Target, a bacterial glutaredoxin: MAKVLTYTVDYCPYCKKAKALLRDKGVDFEDIDITANEDEMREKLSGITGGRTTVPQIFINGVHVGGYTDLKALNDSGKLDEMLAQ

Starting antibody Fv: VH: EVQLVQSGAEVKKPGSSVKVSCKASGGSFRLNGVSWVRQAPGQGLEWMGVIVIIFGTTDYAQKFQGRVTITADESTSTAYMELSSLRSEDTAVYYCARGSREGGPNALAYWGQGTLVTVSS VL: NFMLTQPHSVSESPGKTVTISCTRSSGSFGYAHAQWYQQRPGSAPTTVIYRNSKRPSGVPDRFSGSIDSSSNSASLTISGLKTEDEADYYCQSELESSFYAVFGGGTKLTVL

Here is the predicted structure of the unmutated complex.
């Protein structure tokens, strides 16, 4: 089963949408809520994403997918289902 | 210390609009949500909607969709709720409430004192 | 959207324990947390439980919250009841995908 990781803050509506999309797919994902140490964690995100400090950020099997808009585009095209099957 | 101070009581005629203000002090105005909750006489709490200011996003209860508008002015740390096409059943105490950092926008940790809006002819 | 259903009233004697239920019609309290508010007559509500089971500072530990996934319900439990606990209690929760929220109908607690 695919390993899915999200980085989120608890006040972000797009973070809620991303997690809901993954739940609707039946995906068991690990959510890293960075709200408590947001400044430090956004800097870490820049390092592991090649410059992005925004949330949400989604990784599938170690591959950076992007944010909610990127996840939704993959879902709408059917590619997300292919990625999750690996 | 977080405080929410609301504008004073209003008497309105049916068909008019009301705009209630909620001035916040203390805490982070941008990151916490500001919600509006009303209570008709002898009735329970009724959620009307929320604004999450940093994202400029709103959610409105289906019952009030099309009649309610929630806005915020960051320069004055003030949220507003406007309800249009008023009817007698809109007579209620209107509360603003604010989320907390620990619970998020809908863990309404701080409440204003309430604003009585009376709709009568 | 969803509904939260509470009993209209509950009563119990001082020193005893009461539990107020809140049943969610759709979605899950596991993903969209329950909050509990206390409202005494003539006053604005105050928070007694957030995120299913957490107490704000100043709320006594005799107030506790829990959820039951099998019945999709949340519970507020008040032990060691005091006459000052006599109030209306509301549960509240949100959608999993947005900050759209709903209150339960409220429960009047009488301490006899």
């Amino acid at each position: 089963m695919a390993k899915v990781l999200t980085y989120t803050v608890d006040y972000c509506p797009y973070c809620k949408k991303a997690k809901a999309l993954l739940r609707d797919k039946g995906v068991d994902f690990e959510d890293i809520d960075i709200t408590a140490n947001e400044d430090e964690m956004r800097e870490k995100l820049s390092g592991i994403t090649g410059g992005r400090t925004t949330v949400p950020q989604i990784f599938i099997n170690g591959v950076h997918v992007g944010g909610y808009t990127d996840l939704k585009a993959l879902n709408d095209s059917g590619k997300l289902d292919e990625m999750l099957a690996q | 210390e977080v405080q929410l101070v609301q504008s004073g009581a209003e008497v309105k005629k049916p068909g008019s609009s009301v705009k209630v203000s909620c001035k916040a002090s203390g805490g982070s105005f941008r990151l916490n949500g500001v919600s509006w909750v009303r209570q008709a006489p002898g009735q329970g709490l009724e959620w009307m909607g929320v604004i999450v200011i940093i994202f400029g996003t709103t959610d409105y209860a289906q019952k009030f969709q099309g009649r309610v508008t929630i806005t915020a002015d960051e320069s004055t740390s003030t949220a507003y709720m406007e309800l249009s096409s008023l009817r007698s059943e809109d007579t209620a105490v209107y509360y603003c409430a604010r989320g907390s950092r620990e619970g998020g926008p809908n863990a309404l940790a701080y409440w204003g004192q309430g604003t009585l809006v009376t709709v009568s002819s | 959207n969803f509904m939260l259903t509470q009993p209209h009233s509950v009563s119990e004697s001082p020193g005893k324990t009461v539990t107020i239920s809140c049943t969610r019609s759709s979605g899950s309290f596991g993903y969209a947390h329950a909050q509990w508010y206390q409202q005494r007559p003539g006053s604005a509500p105050t928070t007694v439980i957030y995120r299913n089971s957490k107490r704000p500072s100043g709320v006594p530990d005799r107030f506790s919250g829990s959820i039951d996934s099998s019945s999709n319900s949340a519970s507020l439990t008040i032990s060691g009841l005091k006459t000052e606990d006599e109030a209306d209690y509301y549960c509240q929760s949100e959608l999993e995908s947005s900050f759209y929220a709903v209150f339960g109908g409220g429960t009047k607690l009488t301490v006899l």

The site centred on the target loop D10, Y11 and C12 and the following helix, which carries P13, Y14, K16, K17, A20 and R23. Below, HC and LC mark the binder's heavy and light chains, and unprefixed residues belong to the target. Numbering is sequential along each chain and follows no antibody scheme.

At the start, HC L31, HC I54 and HC P105 lay against Y11. HC F55 covered Y11 through Y14, and LC F99 met Y11, C12, P13 and K16. Target K16 also formed a salt bridge with LC E94 and a hydrogen bond with the backbone of LC L95, while LC Y31 rested on R23. Each step was made from, and compared with, the best design so far, called the parent. All structures and binding changes here were computational predictions, not experimental observations.

Step 1 was HC F55Y/LC F99I, and the variant was predicted to lose affinity. The replacements added a hydroxyl to one ring over target Y11, C12 and P13 and exchanged the other for a smaller, branched side chain. No reliable pose emerged, so the new contacts were unknown, and this step alone could not separate the two effects.

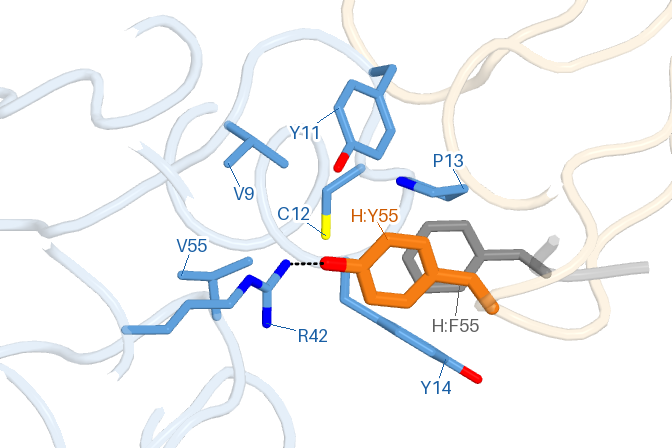
HC F55Y near target Y11, C12, P13 and Y14, with the old side chain in gray, the new one in orange and target residues in blue. Only one of the repeated predictions is pictured each time, with dashes for its possible hydrogen bonds; a bond that most other predictions lack is treated as absent in the text.

In step 2, the HC I54F/LC S98D change hurt predicted binding. HC I54 in CDR-H2 had leaned on Y11, and LC S98 in CDR-L3 had only grazed K16. The larger ring may have crowded Y11, or the aspartate may have unsettled its loop, but the complex was too uncertain to support either reading. Neither replacement was kept.

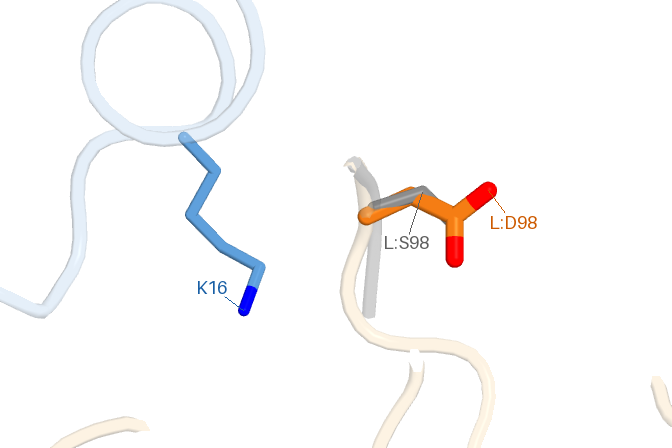
LC S98D beside target K16.

Step 3 was HC F55Y alone, and computed binding improved. The tyrosine covered the same stretch, Y11 through Y14, as the phenylalanine had. Elsewhere, LC R51 gained a salt bridge with D10, and the LC S98 backbone gained a hydrogen bond to K16. The hydroxyl had no evident partner on the target, so the benefit may have come from a small shift in how the Fv sat. The result also pointed to LC F99I as the liability in step 1. This variant became the parent.

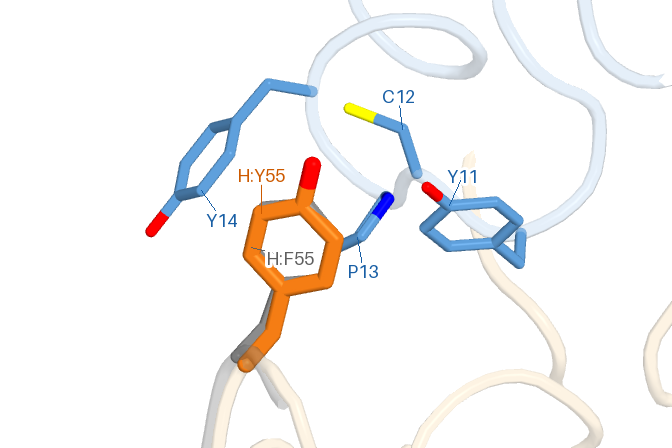
HC F55Y with target Y11, C12, P13 and Y14.

Judged against the new parent, LC E94S/L95D in step 4 conferred diminished binding in the model. The salt bridge from LC E94 and the backbone hydrogen bond from LC L95 both disappeared, leaving each position only brushing K16. HC P105 picked up a contact with D10. An acid one residue along apparently could not stand in for the glutamate, which suggested that the lysine needed accurately placed partners. The parent was retained.

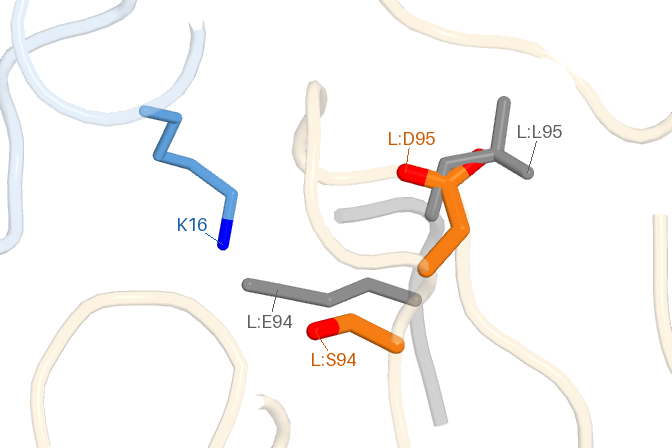
LC E94S/L95D around target K16.

Step 5, HC N32H/P105E, gave a variant expected to bind far less well than the parent. HC N32 had made no stable contact with the target, whereas HC P105 in CDR-H3 had sat against Y11. The variant could not be placed with confidence. Losing the proline plausibly cost both a nonpolar surface and a restraint on the loop, although the histidine's share was unknown. The pair was dropped.

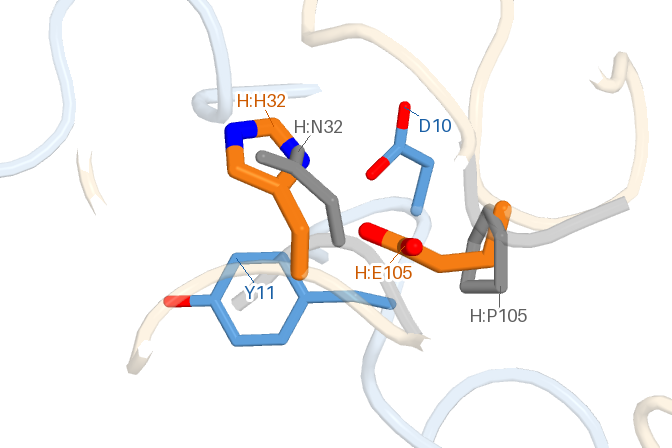
HC N32H/P105E with target D10 and Y11.

In step 6, the LC S97M variant was predicted to lose a great deal of affinity. The serine had lightly touched P13, K16, K17 and A20, while the methionine settled on A20. Its neighbour LC E96 gained a backbone hydrogen bond to K16, contact with A20 and a salt bridge with R23. These gains did not explain the loss. One possibility was that a long hydrophobic side chain suited this lysine-lined surface poorly. The serine stayed.

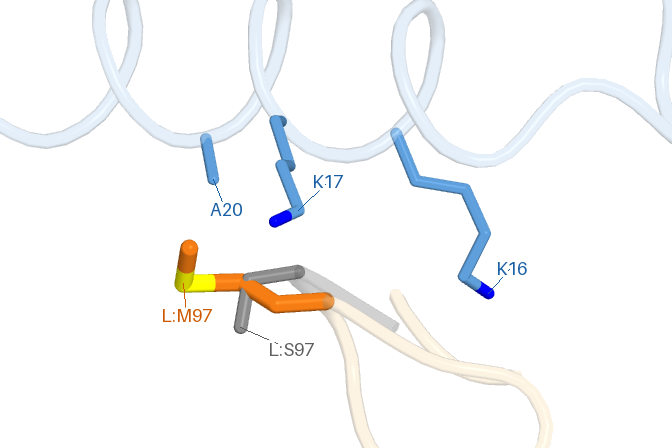
LC S97M beside target K16, K17 and A20.

In step 7, the LC S97E change was neutral for predicted binding. Glutamate kept the same glancing contacts with P13, K16, K17 and A20 and formed no salt bridge with either lysine. Since glutamate is close to methionine in length, size alone seemed unlikely to explain step 6, and polarity appeared to matter more. With nothing gained, the parent kept LC S97.

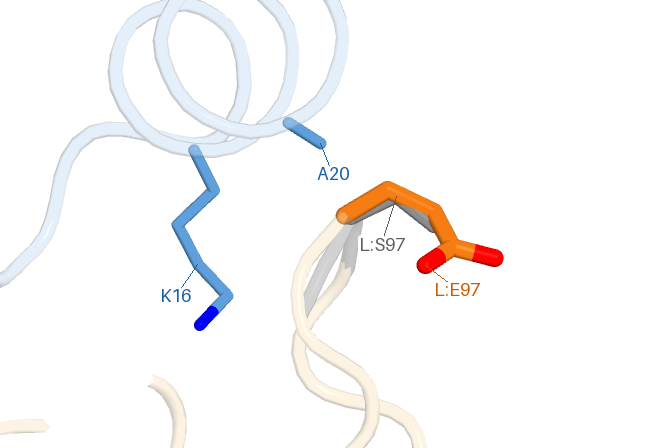
LC S97E beside target K16 and A20.

After LC R51Y in step 8, modelled binding was reduced. This CDR-L2 arginine had paired with target D10, and the tyrosine made no lasting contact with the target. A neutral, rigid ring presumably could not replace a flexible positive side chain facing an acidic part of the surface. The arginine was kept.

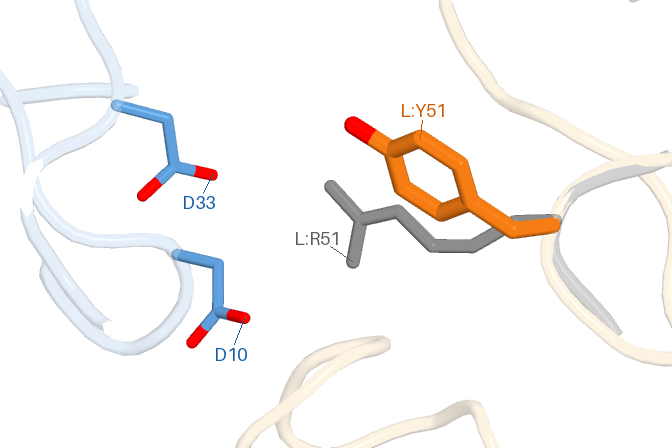
LC R51Y with target D10 and D33.

Relative to the parent, HC V34Y/LC K54N in step 9 conferred improved predicted binding. Neither position held a steady contact with the target before or after, and the salt bridge between LC R51 and D10 was lost, so the contacts offered no explanation. An indirect effect on loop support or charge was possible, but could not be assigned to either replacement. The result also suggested that the bridge was dispensable here and might not fully account for step 8. Both replacements entered the parent.

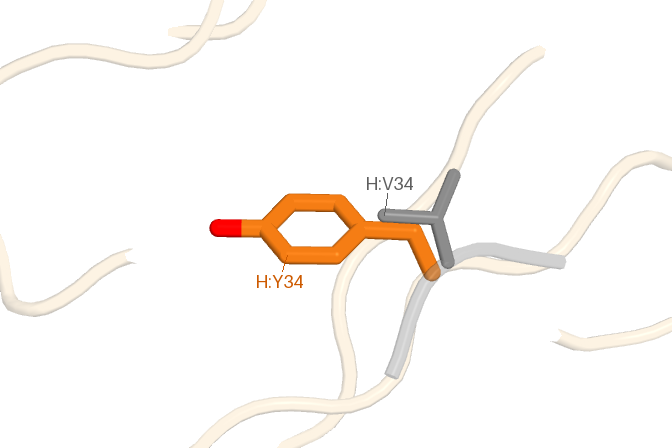
HC V34Y, with no target residue near enough to be drawn.

Step 10 was LC S97W/F99Y, which was expected to bind much more weakly than the parent. It put a bulky indole where serine had skimmed the target helix, and added a hydroxyl to the ring lying against Y11, C12, P13 and K16. No dependable pose was obtained. Steps 1 and 6 had already cast both positions as sensitive, so either replacement could have contributed. Neither was carried forward.

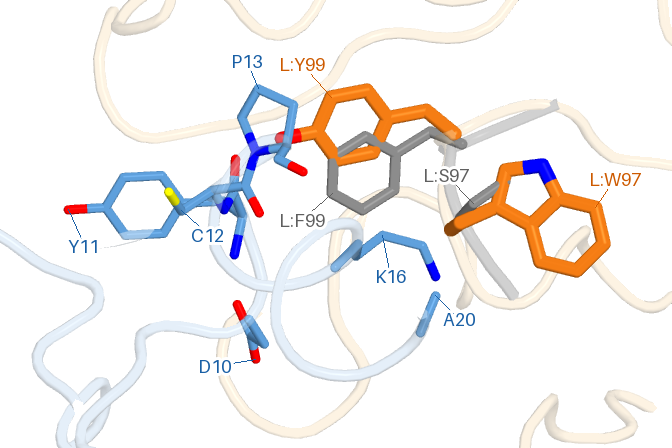
LC S97W/F99Y laid onto the earlier design's pose, with target D10, Y11, C12, P13, K16 and A20.

In step 11, the HC L31R/I54V variant was predicted to gain substantially in affinity. The CDR-H1 leucine had touched only Y11. The arginine kept that contact, lay along E38 and formed salt bridges with both E38 and D39, although it also came close to the positive R42. The valine still met Y11 as the isoleucine had, and HC T57 gained contact with P13.

Arginine seemed well matched to this spot, since its aliphatic stem can cover an aromatic ring while its charged tip reaches acids beyond. That made it the likelier source of the gain, though the valine's part was not isolated. The double variant became the parent.

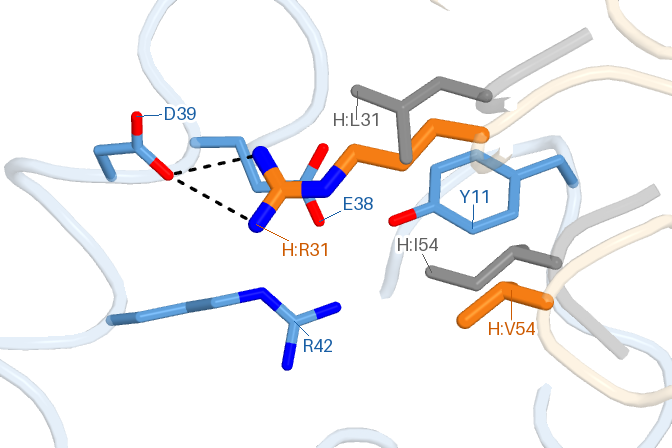
HC L31R/I54V with target Y11, E38, D39 and R42.

In step 12, the LC E94S/E96D change hurt computed binding. At LC position 94, the salt bridge to K16 gave way to a serine hydrogen bond. LC E96 had only skirted K16, A20 and R23, whereas the aspartate rested on A20 and paired with R23. HC R101 lost its packing against T35. As in step 4, removing LC E94 accompanied a loss, and a new charge pair at R23 apparently did not compensate. The parent stood.

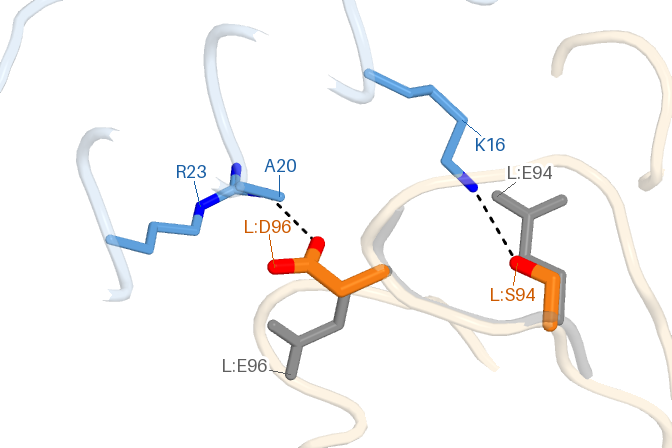
LC E94S/E96D with target K16, A20 and R23.

After HC G104K/P105A in step 13, predicted binding was sharply reduced. The lysine preserved the backbone hydrogen bond that glycine had made to D10, but added no salt bridge. The alanine touched D10 and bonded to it through the backbone, while the proline's contact with Y11 vanished. Glycine and proline have unusual backbone preferences, so replacing both may also have altered the shape of CDR-H3. Both original residues were retained.

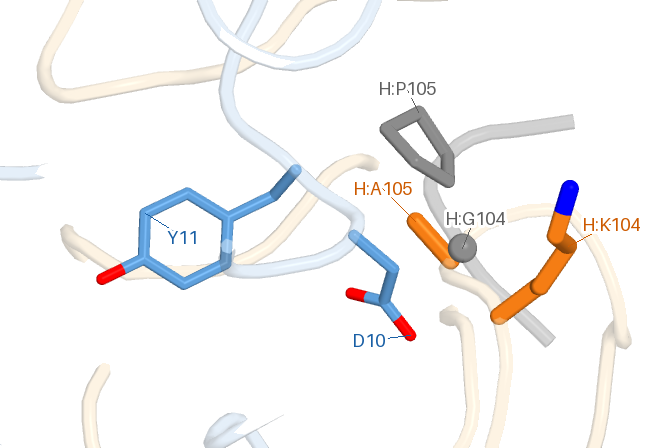
HC G104K/P105A beside target D10 and Y11.

Judged against the parent, HC P105S/LC E96A in step 14 conferred greatly diminished binding in the model. The serine traded the proline's contact with Y11 for backbone and side-chain hydrogen bonds to D10. The alanine remained at the fringe of K16 and R23. LC R51 gained a salt bridge with D33, but K16 lost both its bridge to LC E94 and its bond to the LC L95 backbone.

Glutamate, alanine and serine at HC position 105 had each accompanied a large predicted loss. This implicated the proline, although it was always replaced alongside another residue. The pair was set aside.

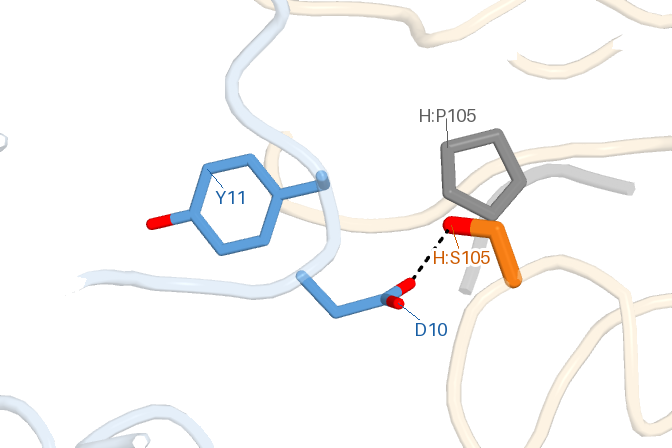
HC P105S beside target D10 and Y11.

Step 15, HC R31Y, produced a variant expected to bind less well than the parent. Tyrosine maintained contact with Y11 but lost the packing on E38 and the salt bridges to E38 and D39, and HC R101 no longer lay against T35. Leucine, tyrosine and arginine could all reach Y11, so the arginine's advantage most likely lay in engaging the acids. HC R31 was kept.

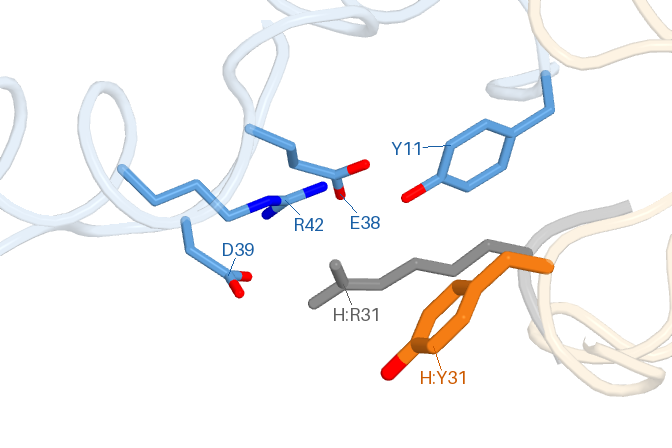
HC R31Y with target Y11, E38, D39 and R42.

The best design of the series was the step 11 variant, carrying HC L31R/V34Y/I54V/F55Y and LC K54N. Its predicted binding was far better than that of the start, and its interface was modelled with confidence.

Final design: VH: EVQLVQSGAEVKKPGSSVKVSCKASGGSFRRNGYSWVRQAPGQGLEWMGVIVIVYGTTDYAQKFQGRVTITADESTSTAYMELSSLRSEDTAVYYCARGSREGGPNALAYWGQGTLVTVSS VL: NFMLTQPHSVSESPGKTVTISCTRSSGSFGYAHAQWYQQRPGSAPTTVIYRNSNRPSGVPDRFSGSIDSSSNSASLTISGLKTEDEADYYCQSELESSFYAVFGGGTKLTVL

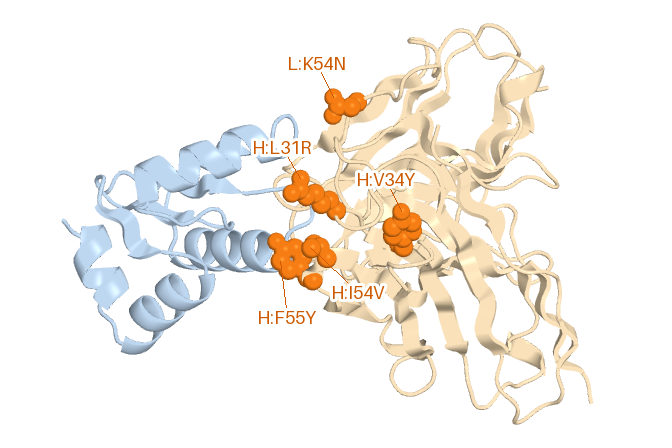
The whole final complex, with the target in pale blue, the binder in pale orange and side chains that differ from the start as orange spheres.

Overall, the predictions favored a binder that surrounded target Y11 through Y14 with nonpolar and aromatic surfaces and matched the charges on either side. At the centre, they preferred tyrosine at HC 55 and, on the evidence of paired replacements, phenylalanine at LC 99, a small branched side chain at HC 54, and glycine and proline at HC 104 and 105. HC V52 and HC T57 completed that packing. On the acidic side, they favored arginine at HC 31 for E38 and D39, with HC R101 also engaging E38 and T35. On the basic side, they favored glutamate at LC 94 for K16, supported by the backbones of LC L95 and LC S98. Arginine was preferred to tyrosine at LC 51, and HC V34Y/LC K54N helped as a pair for reasons the contacts did not reveal.

The predictions disfavored large hydrophobic side chains at LC 97, where serine and glutamate were both tolerated. They also disfavored variants that gave up the proline against Y11 or the salt bridge to K16, even when new polar contacts formed nearby.